Scientist: How does a small protein grip a site made largely of strands, where backbone groups need hydrogen-bond partners and oily side chains sit among charged ones? Our target is a transcriptional repressor from Bacteroidales, possibly a single domain of it.

The target sequence is: MSAKQSSEEILSSHKLKSTACRKTVLNELLESETAMTEQEIKDVSGNLFDRVTFYRTLRTLEAAGIIHSIILDNNQVKYAISDMRQDTVHSHFHCIKCNEVQCLNDDAIDVKIALPPGFKTQSLDVMINGICNHCN

The starting minibinder is: GSIRIIIRERLEDPDGRVVDIRIDVNINFPPDPPDGIIIEIVIHRFLAPGRDAFLYVVIEHDPDPNNPRIRIFIQVVNPEELRRLQ

Predicted starting complex, target first:
Amino acid sequence: MSAKQSSEEILSSHKLKSTACRKTVLNELLESETAMTEQEIKDVSGNLFDRVTFYRTLRTLEAAGIIHSIILDNNQVKYAISDMRQDTVHSHFHCIKCNEVQCLNDDAIDVKIALPPGFKTQSLDVMINGICNHCN
Amino acid sequence: GSIRIIIRERLEDPDGRVVDIRIDVNINFPPDPPDGIIIEIVIHRFLAPGRDAFLYVVIEHDPDPNNPRIRIFIQVVNPEELRRLQ
């Protein structure tokens, strides 16, 4: 029983070629419990790709909606897999002590939107900053 | 303990214009919070004349013995729905 899409399945469903760099980046983000900076992804990939190829890969995956960027208050950028269920709400927890960022699920946060007539939500991003259990 | 909640909301108004709203809230709560609702917050948001919305935030301690945690419920509501919640 398979409940998870592989990097190749995700790329195919978004009409993208399955290059080595795209698979590597996606596999790292799919396996990670936390969002990762560009440098963190590059480091765990073993320096297999030059900086330009790596940068283009991140931009391509983000433009396709496969990943999204999370901009912290200090302008640090982290990347995470986007929810394939077409959710306009993105919720994250940032530990200010260890600097890790987690994507929150329905168990941790519940967001409901009812706007006045004529208004539509394009996106809603929630960032919870605190100290995680491991740093407490 | 304390937490900081930052909400960035991007809306499309009836004329198709994009409106960006940022809400930045700092919350202090006891280090050993009781079970259930700890904090209930209502934030009035003025979107346009005659077009009000409210941010309703509930912070709750979930005492699941296997995974105790703080849970956060966020609702953006119109005035009619806010009255029902209160």
């Amino acid at each position: 029983m398979s409940a998870k899409q592989s990097s190749e399945e995700i790329l195919s469903s978004h009409k993208l070629k399955s290059t080595a760099c795209r698979k590597t980046v996606l596999n790292e983000l799919l396996e990670s419990e936390t969002a990762m900076t560009e440098q963190e992804i590059k480091d765990v990939s073993g320096n297999l790709f030059d900086r330009v190829t790596f940068y283009r890969t991140l931009r391509t995956l983000e433009a396709a909606g496969i990943i999204h960027s999370i901009i912290l208050d200090n302008n640090q950028v982290k990347y995470a897999i986007s929810d394939m269920r077409q959710d306009t709400v993105h919720s994250h927890f940032h530990c200010i002590k260890c600097n890790e960022v987690q994507c929150l699920n329905d168990d941790a946060i519940d967001v409901k939107i009812a706007l006045p007539p004529g208004f539509k939500t394009q996106s809603l991003d929630v960032m919870i900053n605190g100290i995680c259990n491991h740093c407490n | 303990g304390s937490i900081r909640i930052i909400i960035r909301e991007r809306l499309e108004d009836p004329d198709g214009r994009v409106v960006d709203i940022r809400i930045d809230v700092n919350i202090n709560f006891p280090p050993d919070p009781p079970d259930g609702i700890i904090i209930e917050i209502v934030i009035h948001r003025f979107l346009a004349p005659g077009r009000d919305a409210f941010l309703y935030v509930v912070i709750e301690h979930d005492p699941d013995p296997n995974n105790p945690r703080i849970r956060i419920f966020i609702q953006v509501v119109n005035p009619e729905e806010l009255r029902r919640l209160q």

Colleague: Every structure and effect here comes from a prediction model, not from binding measurements. The binder's first strand pairs with the target's backbone from K120 to N129, and its fifth with D110 to A114. Edited positions always belong to the binder, and residues numbered above 100 to the target. Each step is compared with the baseline, the best design so far.

Scientist: We begin with E to Q at position 12 and R to M at position 51. E12 pairs with the backbone of K120 and rests against Q122, while R51, in the fourth strand, has no lasting target contact.

Colleague: This variant is predicted to bind more tightly and becomes the baseline. Q12 keeps the same contacts, and M51 reaches F119. An oily side chain plausibly suits that aromatic ring, though the edits aren't separated here.

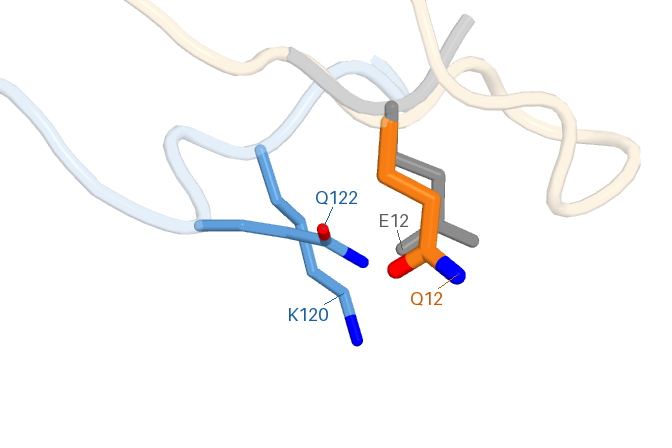
E to Q at position 12 near target K120 and Q122, with the old side chain gray, the new one orange and target residues blue. Each close-up shows one of several predicted models, with close polar atoms joined by dashes; the discussion ignores those that don't recur across predictions.

Scientist: What about M to L at position 51, where methionine lies against F119?

Colleague: Predicted binding is improved, so L51 stays. It also meets F119, and the binder's E81 gains contact with P116. The branched, less flexible leucine may settle more readily there.

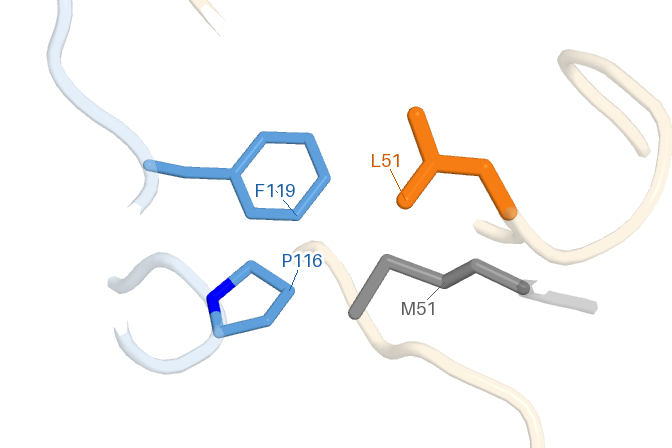
M to L at position 51 near target P116 and F119, with the old binder laid onto the new pose.

Scientist: Next come R to Y at position 8 and F to Q at position 73. R8 pairs with the backbone of D125; the binder's F73, in the fifth strand, leans on K112 and A114.

Colleague: The result is a far poorer predicted binder, and both edits are dropped. No reliable arrangement of the complex emerges, so there are no new contacts to interpret, and either edit could be responsible.

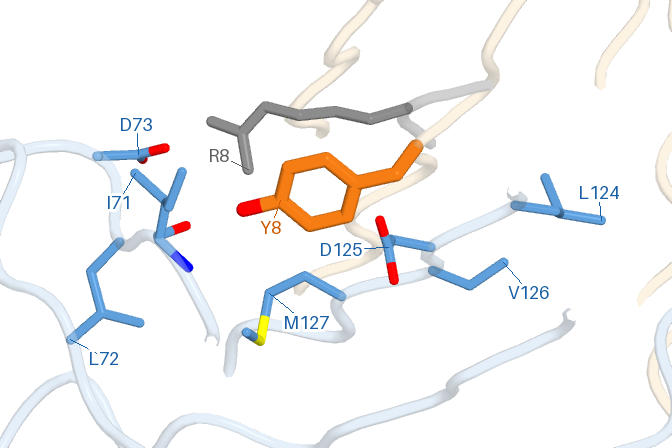
R to Y at position 8, overlaid on the earlier pose, near target D73, D125 and M127.

Scientist: Take I to V at position 7, L to Q at position 11 and Q to M at position 12. In this first strand, I7 touches V126, L11 touches L115, F119 and T121, and Q12 meets K120 and Q122.

Colleague: These are expected to reduce affinity sharply, and the baseline stands. The binder's placement becomes uncertain. A polar amide among L11's largely oily neighbors is a plausible cause, but it isn't isolated.

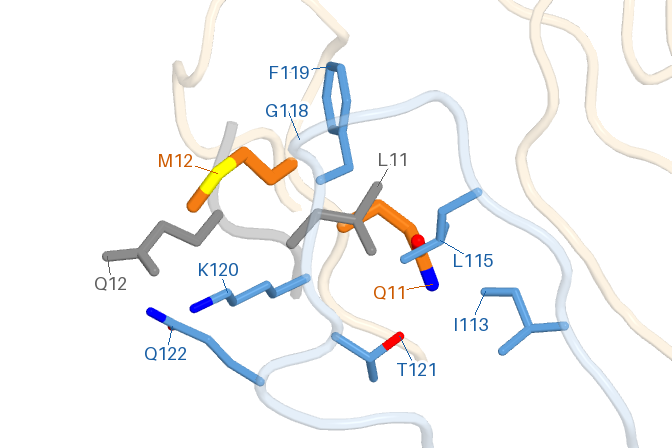
L to Q at position 11 and Q to M at position 12, overlaid on the earlier pose, near target L115, F119 and Q122.

Scientist: And F to M at position 73 alone, replacing the ring beside K112 and A114?

Colleague: It is predicted to bind much more weakly, so F73 remains. Again no dependable pose appears. This baseline is sensitive to the substitution, but the contacts don't say why.

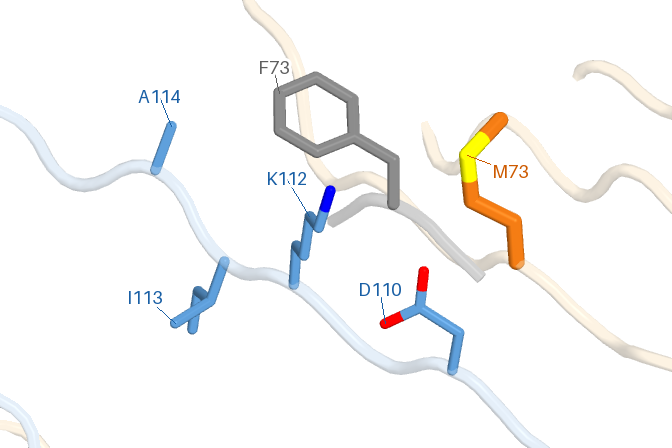
F to M at position 73, overlaid on the earlier pose, near target K112 and A114.

Scientist: Consider E to I at position 9. The glutamate lies against I113 and L124.

Colleague: That is expected to enhance affinity, and I9 joins the baseline. It touches the same residues, while the binder's V76 gains I113 and its E81 loses P116. Removing a charge from hydrophobic surroundings probably helps, and isoleucine favors strands.

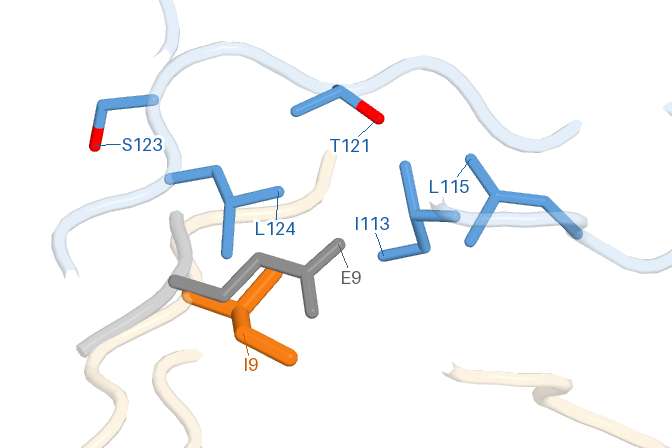
E to I at position 9 near target I113 and L124.

Scientist: Now R to D at position 10, R to A at position 71 and N to L at position 78. R10 pairs with the backbone of Q122 and S123 and rests on Q122. R71 only grazes D110, and N78, in a loop, grazes P116.

Colleague: Predicted binding is essentially unchanged, and none is kept. D10 retains the pairing and adds a hydrogen bond to S123, A71 stays marginal, and L78 meets P116 and F119. The binder's I9 loses L124 and its V76 loses I113, so gains and losses may cancel.

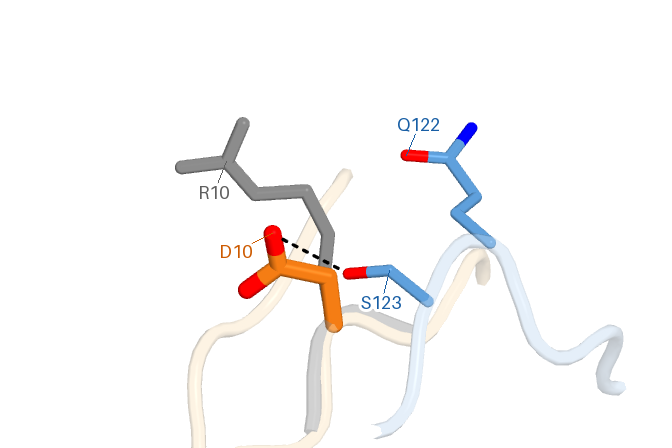
R to D at position 10 near target Q122 and S123.

Scientist: What of Q to E at position 12, restoring the original residue? Q12 pairs with K120 and lies against Q122.

Colleague: It is neither a better nor a poorer predicted binder, so Q12 stays. E12 keeps those contacts and hydrogen-bonds to Q122. This hints that position 51 drove the first step's gain.

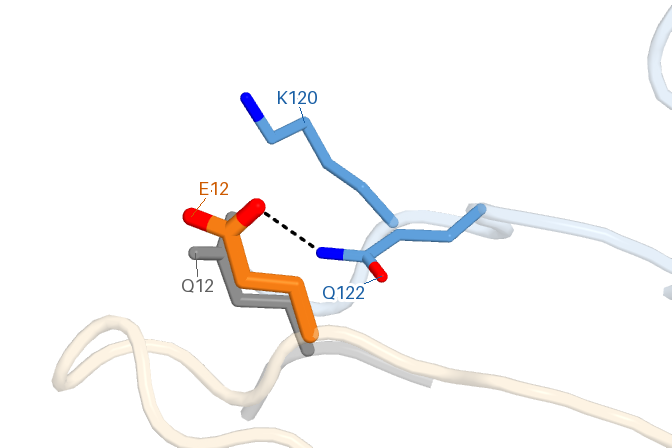
Q to E at position 12 near target K120 and Q122.

Scientist: Then there are R to E at position 4, R to S at position 10 and F to N at position 73. R4 forms a salt bridge with the target's D73 and bonds to N129. R10 pairs with Q122 and S123, and F73 contacts K112 and A114.

Colleague: Together they are predicted to bind more tightly, and all enter the baseline. E4 gives up the salt bridge but still bonds to N129. S10 keeps its pairing and hydrogen-bonds to Q122, while N73 merely brushes K112. Elsewhere, the binder's L47 gains F119 and I72 gains V126, although its I5, I9 and L11 lose some packing. The strands may seat differently, but no single edit earns the credit. Evidently the ring at 73 is dispensable in this combination.

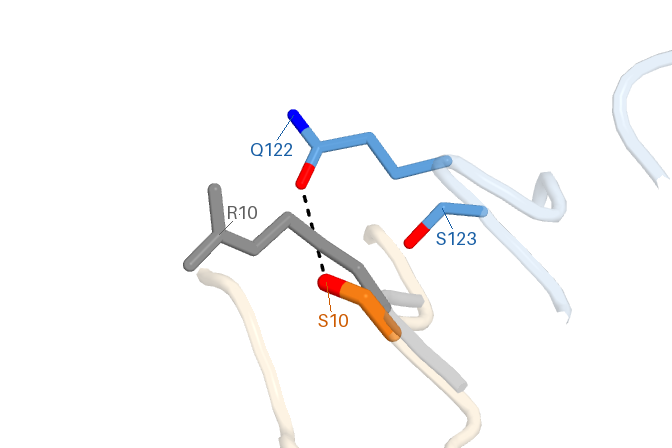
R to S at position 10 near target Q122 and S123.

Scientist: How about P to D at position 68 and I to T at position 70? P68, in a loop, skims D106 to A108. I70 pairs with the backbone of A108 and D110 and sits against I109.

Colleague: Predicted binding is reduced, and neither is adopted. D68 only brushes N133, and T70 only A108. The pairing at 70 disappears, and the binder's I72 loses V111. A smaller, polar residue may anchor the strand poorly, though losing the rigid proline could also matter.

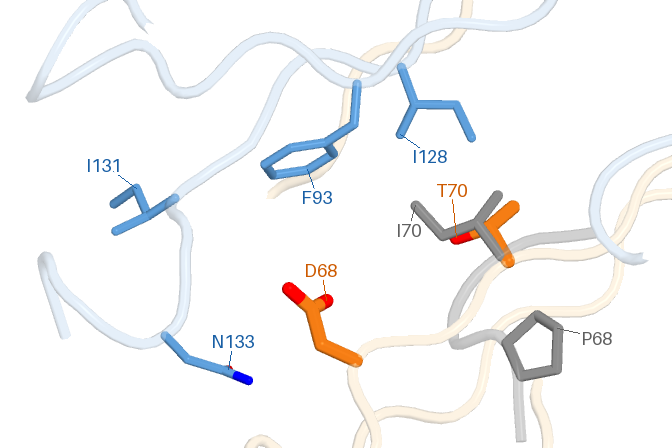
I to T at position 70 and P to D at position 68 near target I128 and N133, with the old binder laid onto the new pose.

Scientist: Suppose we revisit Q to E at position 12 on this baseline, where Q12 just pairs with K120.

Colleague: Predicted binding is about the same, and Q12 remains. E12 keeps the pairing and touches Q122. The backbone bond, which either residue can supply, seems to matter more than charge.

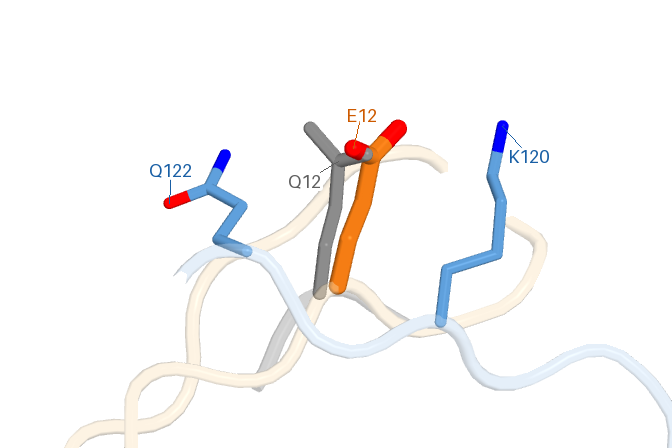
Q to E at position 12 beside target K120 and Q122.

Scientist: Next are E to L at position 4 and R to H at position 69. E4 bonds to N129, and R69, in a loop, pairs with A108's backbone.

Colleague: Expected affinity hardly moves, so the baseline holds. L4 still bonds to N129 through its backbone. H69 trades its pairing for contact with A108 and a hydrogen bond to D107's backbone, perhaps an even exchange.

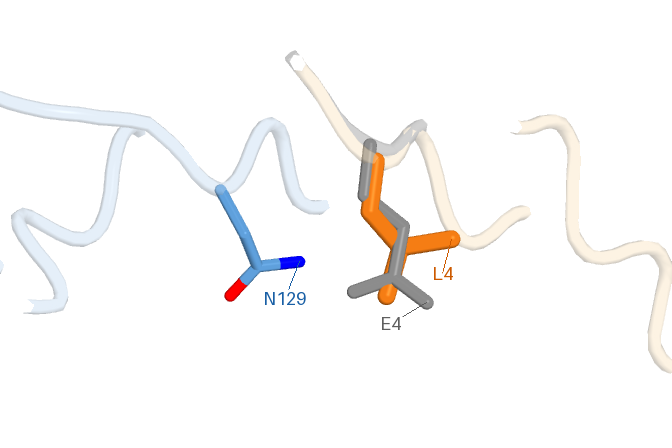
E to L at position 4 near target N129.

Scientist: And I to W at position 70? The isoleucine pairs with A108 and D110 and touches I109.

Colleague: Predicted binding is effectively unchanged, so I70 stays. W70 preserves those contacts and reaches I128, which the binder's I3 loses. There seems to be room for a large hydrophobe, but it may simply replace an existing contact.

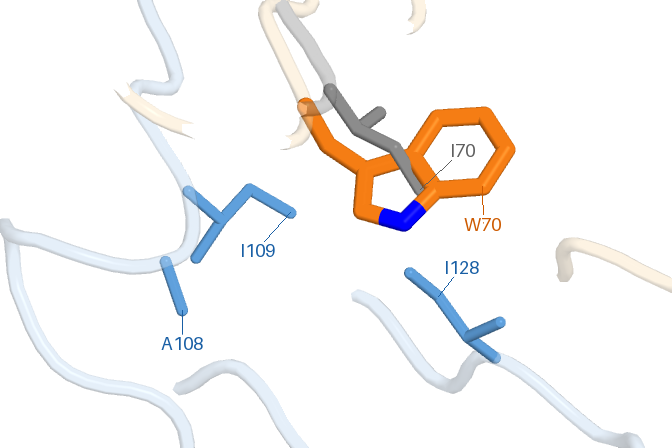
I to W at position 70 near target A108, I109 and I128.

Scientist: Take I to F at position 7 and P to W at position 14. I7 meets V126, and P14, in a loop, meets G118 and F119.

Colleague: This is a comparable predicted binder, and neither edit is retained. Both rings keep the old partners, and W14 adds backbone pairing with G118. The binder's I72 loses V126, so the extra bulk may mostly redistribute packing.

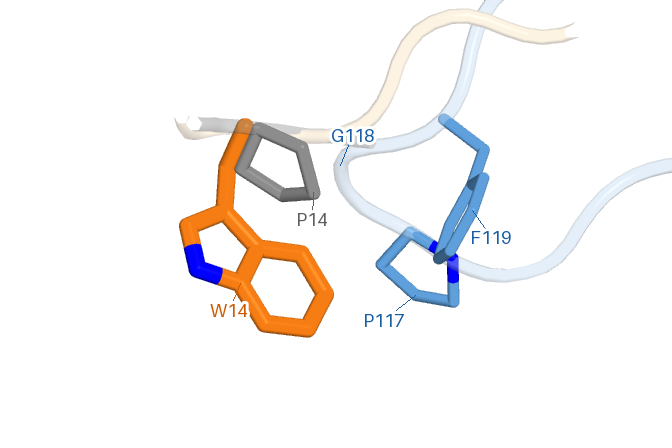
P to W at position 14 near target G118 and F119.

Scientist: What happens with I to N at position 72? I72 pairs with D110 and K112 and nestles against V111 and V126.

Colleague: It is predicted to bind far more weakly, and I72 stays. N72 has no persistent target contact, the binder shifts, and its R69 and I70 lose their pairing with A108. I72 bridges valines on both target strands, so a polar amide likely removes a central hydrophobic anchor.

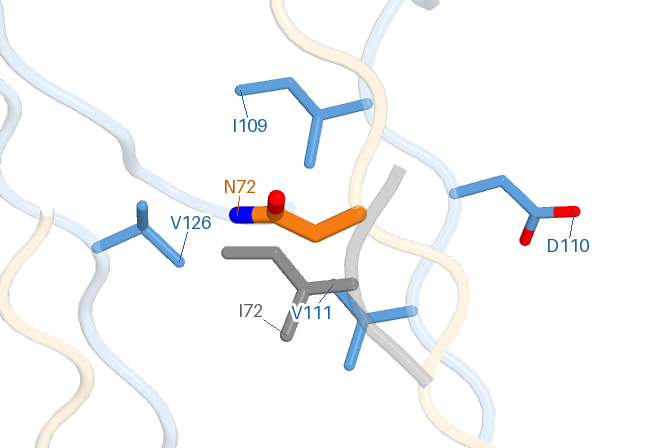
I to N at position 72 near target V111 and V126.

Scientist: Consider E to Y at position 4 and A to I at position 48. E4 bonds to N129, while A48, in the third strand, is only just within reach of F119.

Colleague: Predicted binding stays about level, and the baseline is kept. Y4 holds the pairing and rests against N129. I48 meets F119, but the binder's L47 loses it, suggesting one contact substitutes for another.

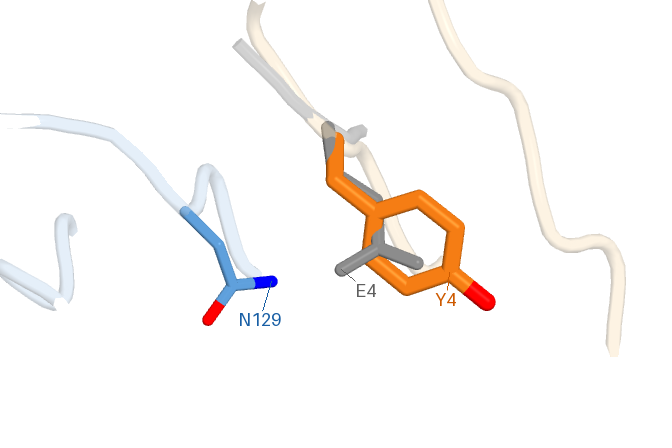
E to Y at position 4 near target N129.

Scientist: Now I to V at position 9, L to G at position 11 and Q to V at position 12. I9 currently skims I113, S123 and L124, L11 touches L115, and Q12 pairs with K120.

Colleague: Predicted binding is greatly reduced, and all are discarded. V9 remains marginal and V12 keeps its pairing, but G11 loses L115. The binder's I72 also picks up A108 and I109, suggesting slippage. Glycine offers no side chain and favors strands poorly, making it the likeliest culprit, though not a proven one.

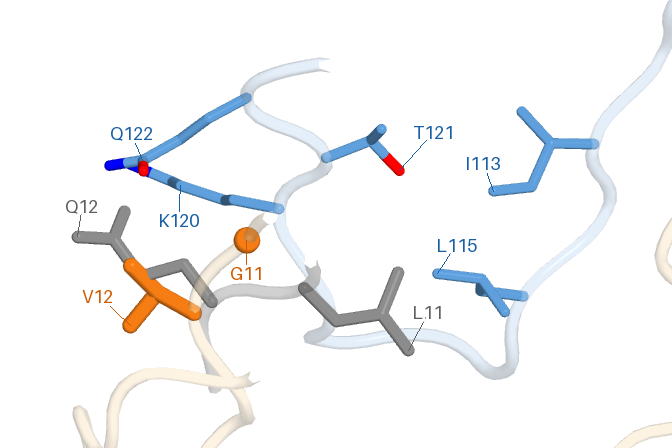
Q to V at position 12 and L to G at position 11 near target L115, K120 and Q122.

Scientist: What about S to V at position 10? Serine pairs with Q122 and S123 and also hydrogen-bonds to Q122.

Colleague: No real change in affinity is expected, so S10 stays. V10 keeps the pairing and swaps the extra bond for packing against Q122. The binder's I9 and I74 gain L124, while its R8 loses a salt bridge to target D73. The position appears tolerant while its backbone stays paired.

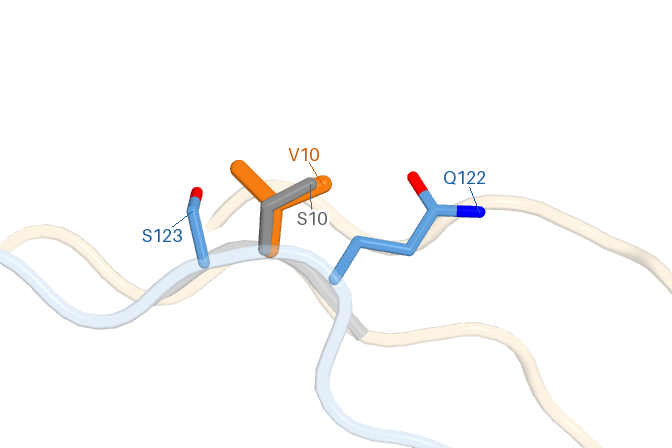
S to V at position 10 near target Q122 and S123.

Scientist: Take L to K at position 11, R to Q at position 69 and N to T at position 73. L11 contacts L115, R69 pairs with A108, and N73 brushes K112.

Colleague: That gives a much poorer predicted binder, and the baseline stands. The pose moves, and none of the new residues keeps a stable target contact. A charge beside L115 is a plausible cause. Every variant replacing L11 fares badly, although each carries other edits.

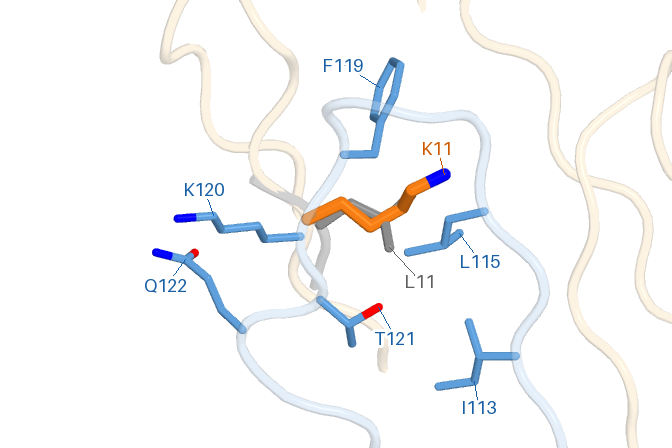
L to K at position 11 near target I113, L115 and F119.

Scientist: Which design comes out best overall?

Colleague: The one from step nine, carrying E4, I9, S10, Q12, L51 and N73. It is predicted to bind far more tightly than the start, with a confidently modelled interface.

Its sequence is: GSIEIIIRISLQDPDGRVVDIRIDVNINFPPDPPDGIIIEIVIHRFLAPGLDAFLYVVIEHDPDPNNPRIRINIQVVNPEELRRLQ

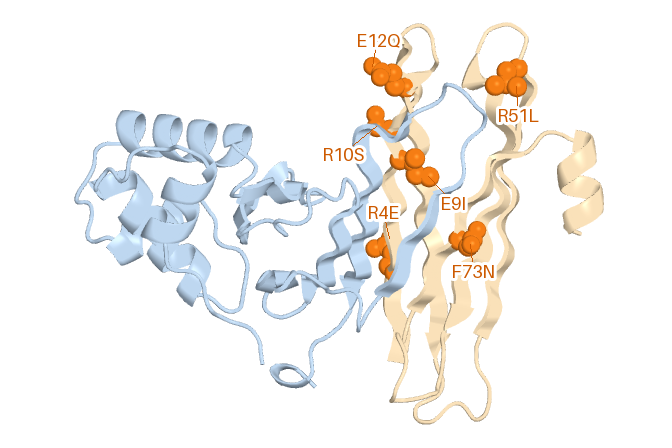
The final complex, with the target pale blue, the binder pale orange and side chains that differ from the start as orange spheres.

Scientist: So what does this target want from a binder?

Colleague: The predictions favor backbone pairing along both target strands: binder positions 4, 6, 8, 10 and 12 with K120 to N129, and 70, 72, 74 and 76 with A108 to A114. They favor hydrophobic side chains alongside that pairing, most clearly isoleucine at 72 against V111 and V126. Isoleucine at 9, leucine at 51 by F119, and probably leucine at 11 and a sizable hydrophobe at 70 also suit the site. The binder's R8 and R22 form salt bridges with target D73, though their value isn't isolated.

Positions 4, 10 and 12 accept some variety, while 73 seems to depend on context. Extra bulk at the edges brings no predicted gain. The edits to avoid are those that put polar or charged side chains, or glycine, in place of the hydrophobic anchors.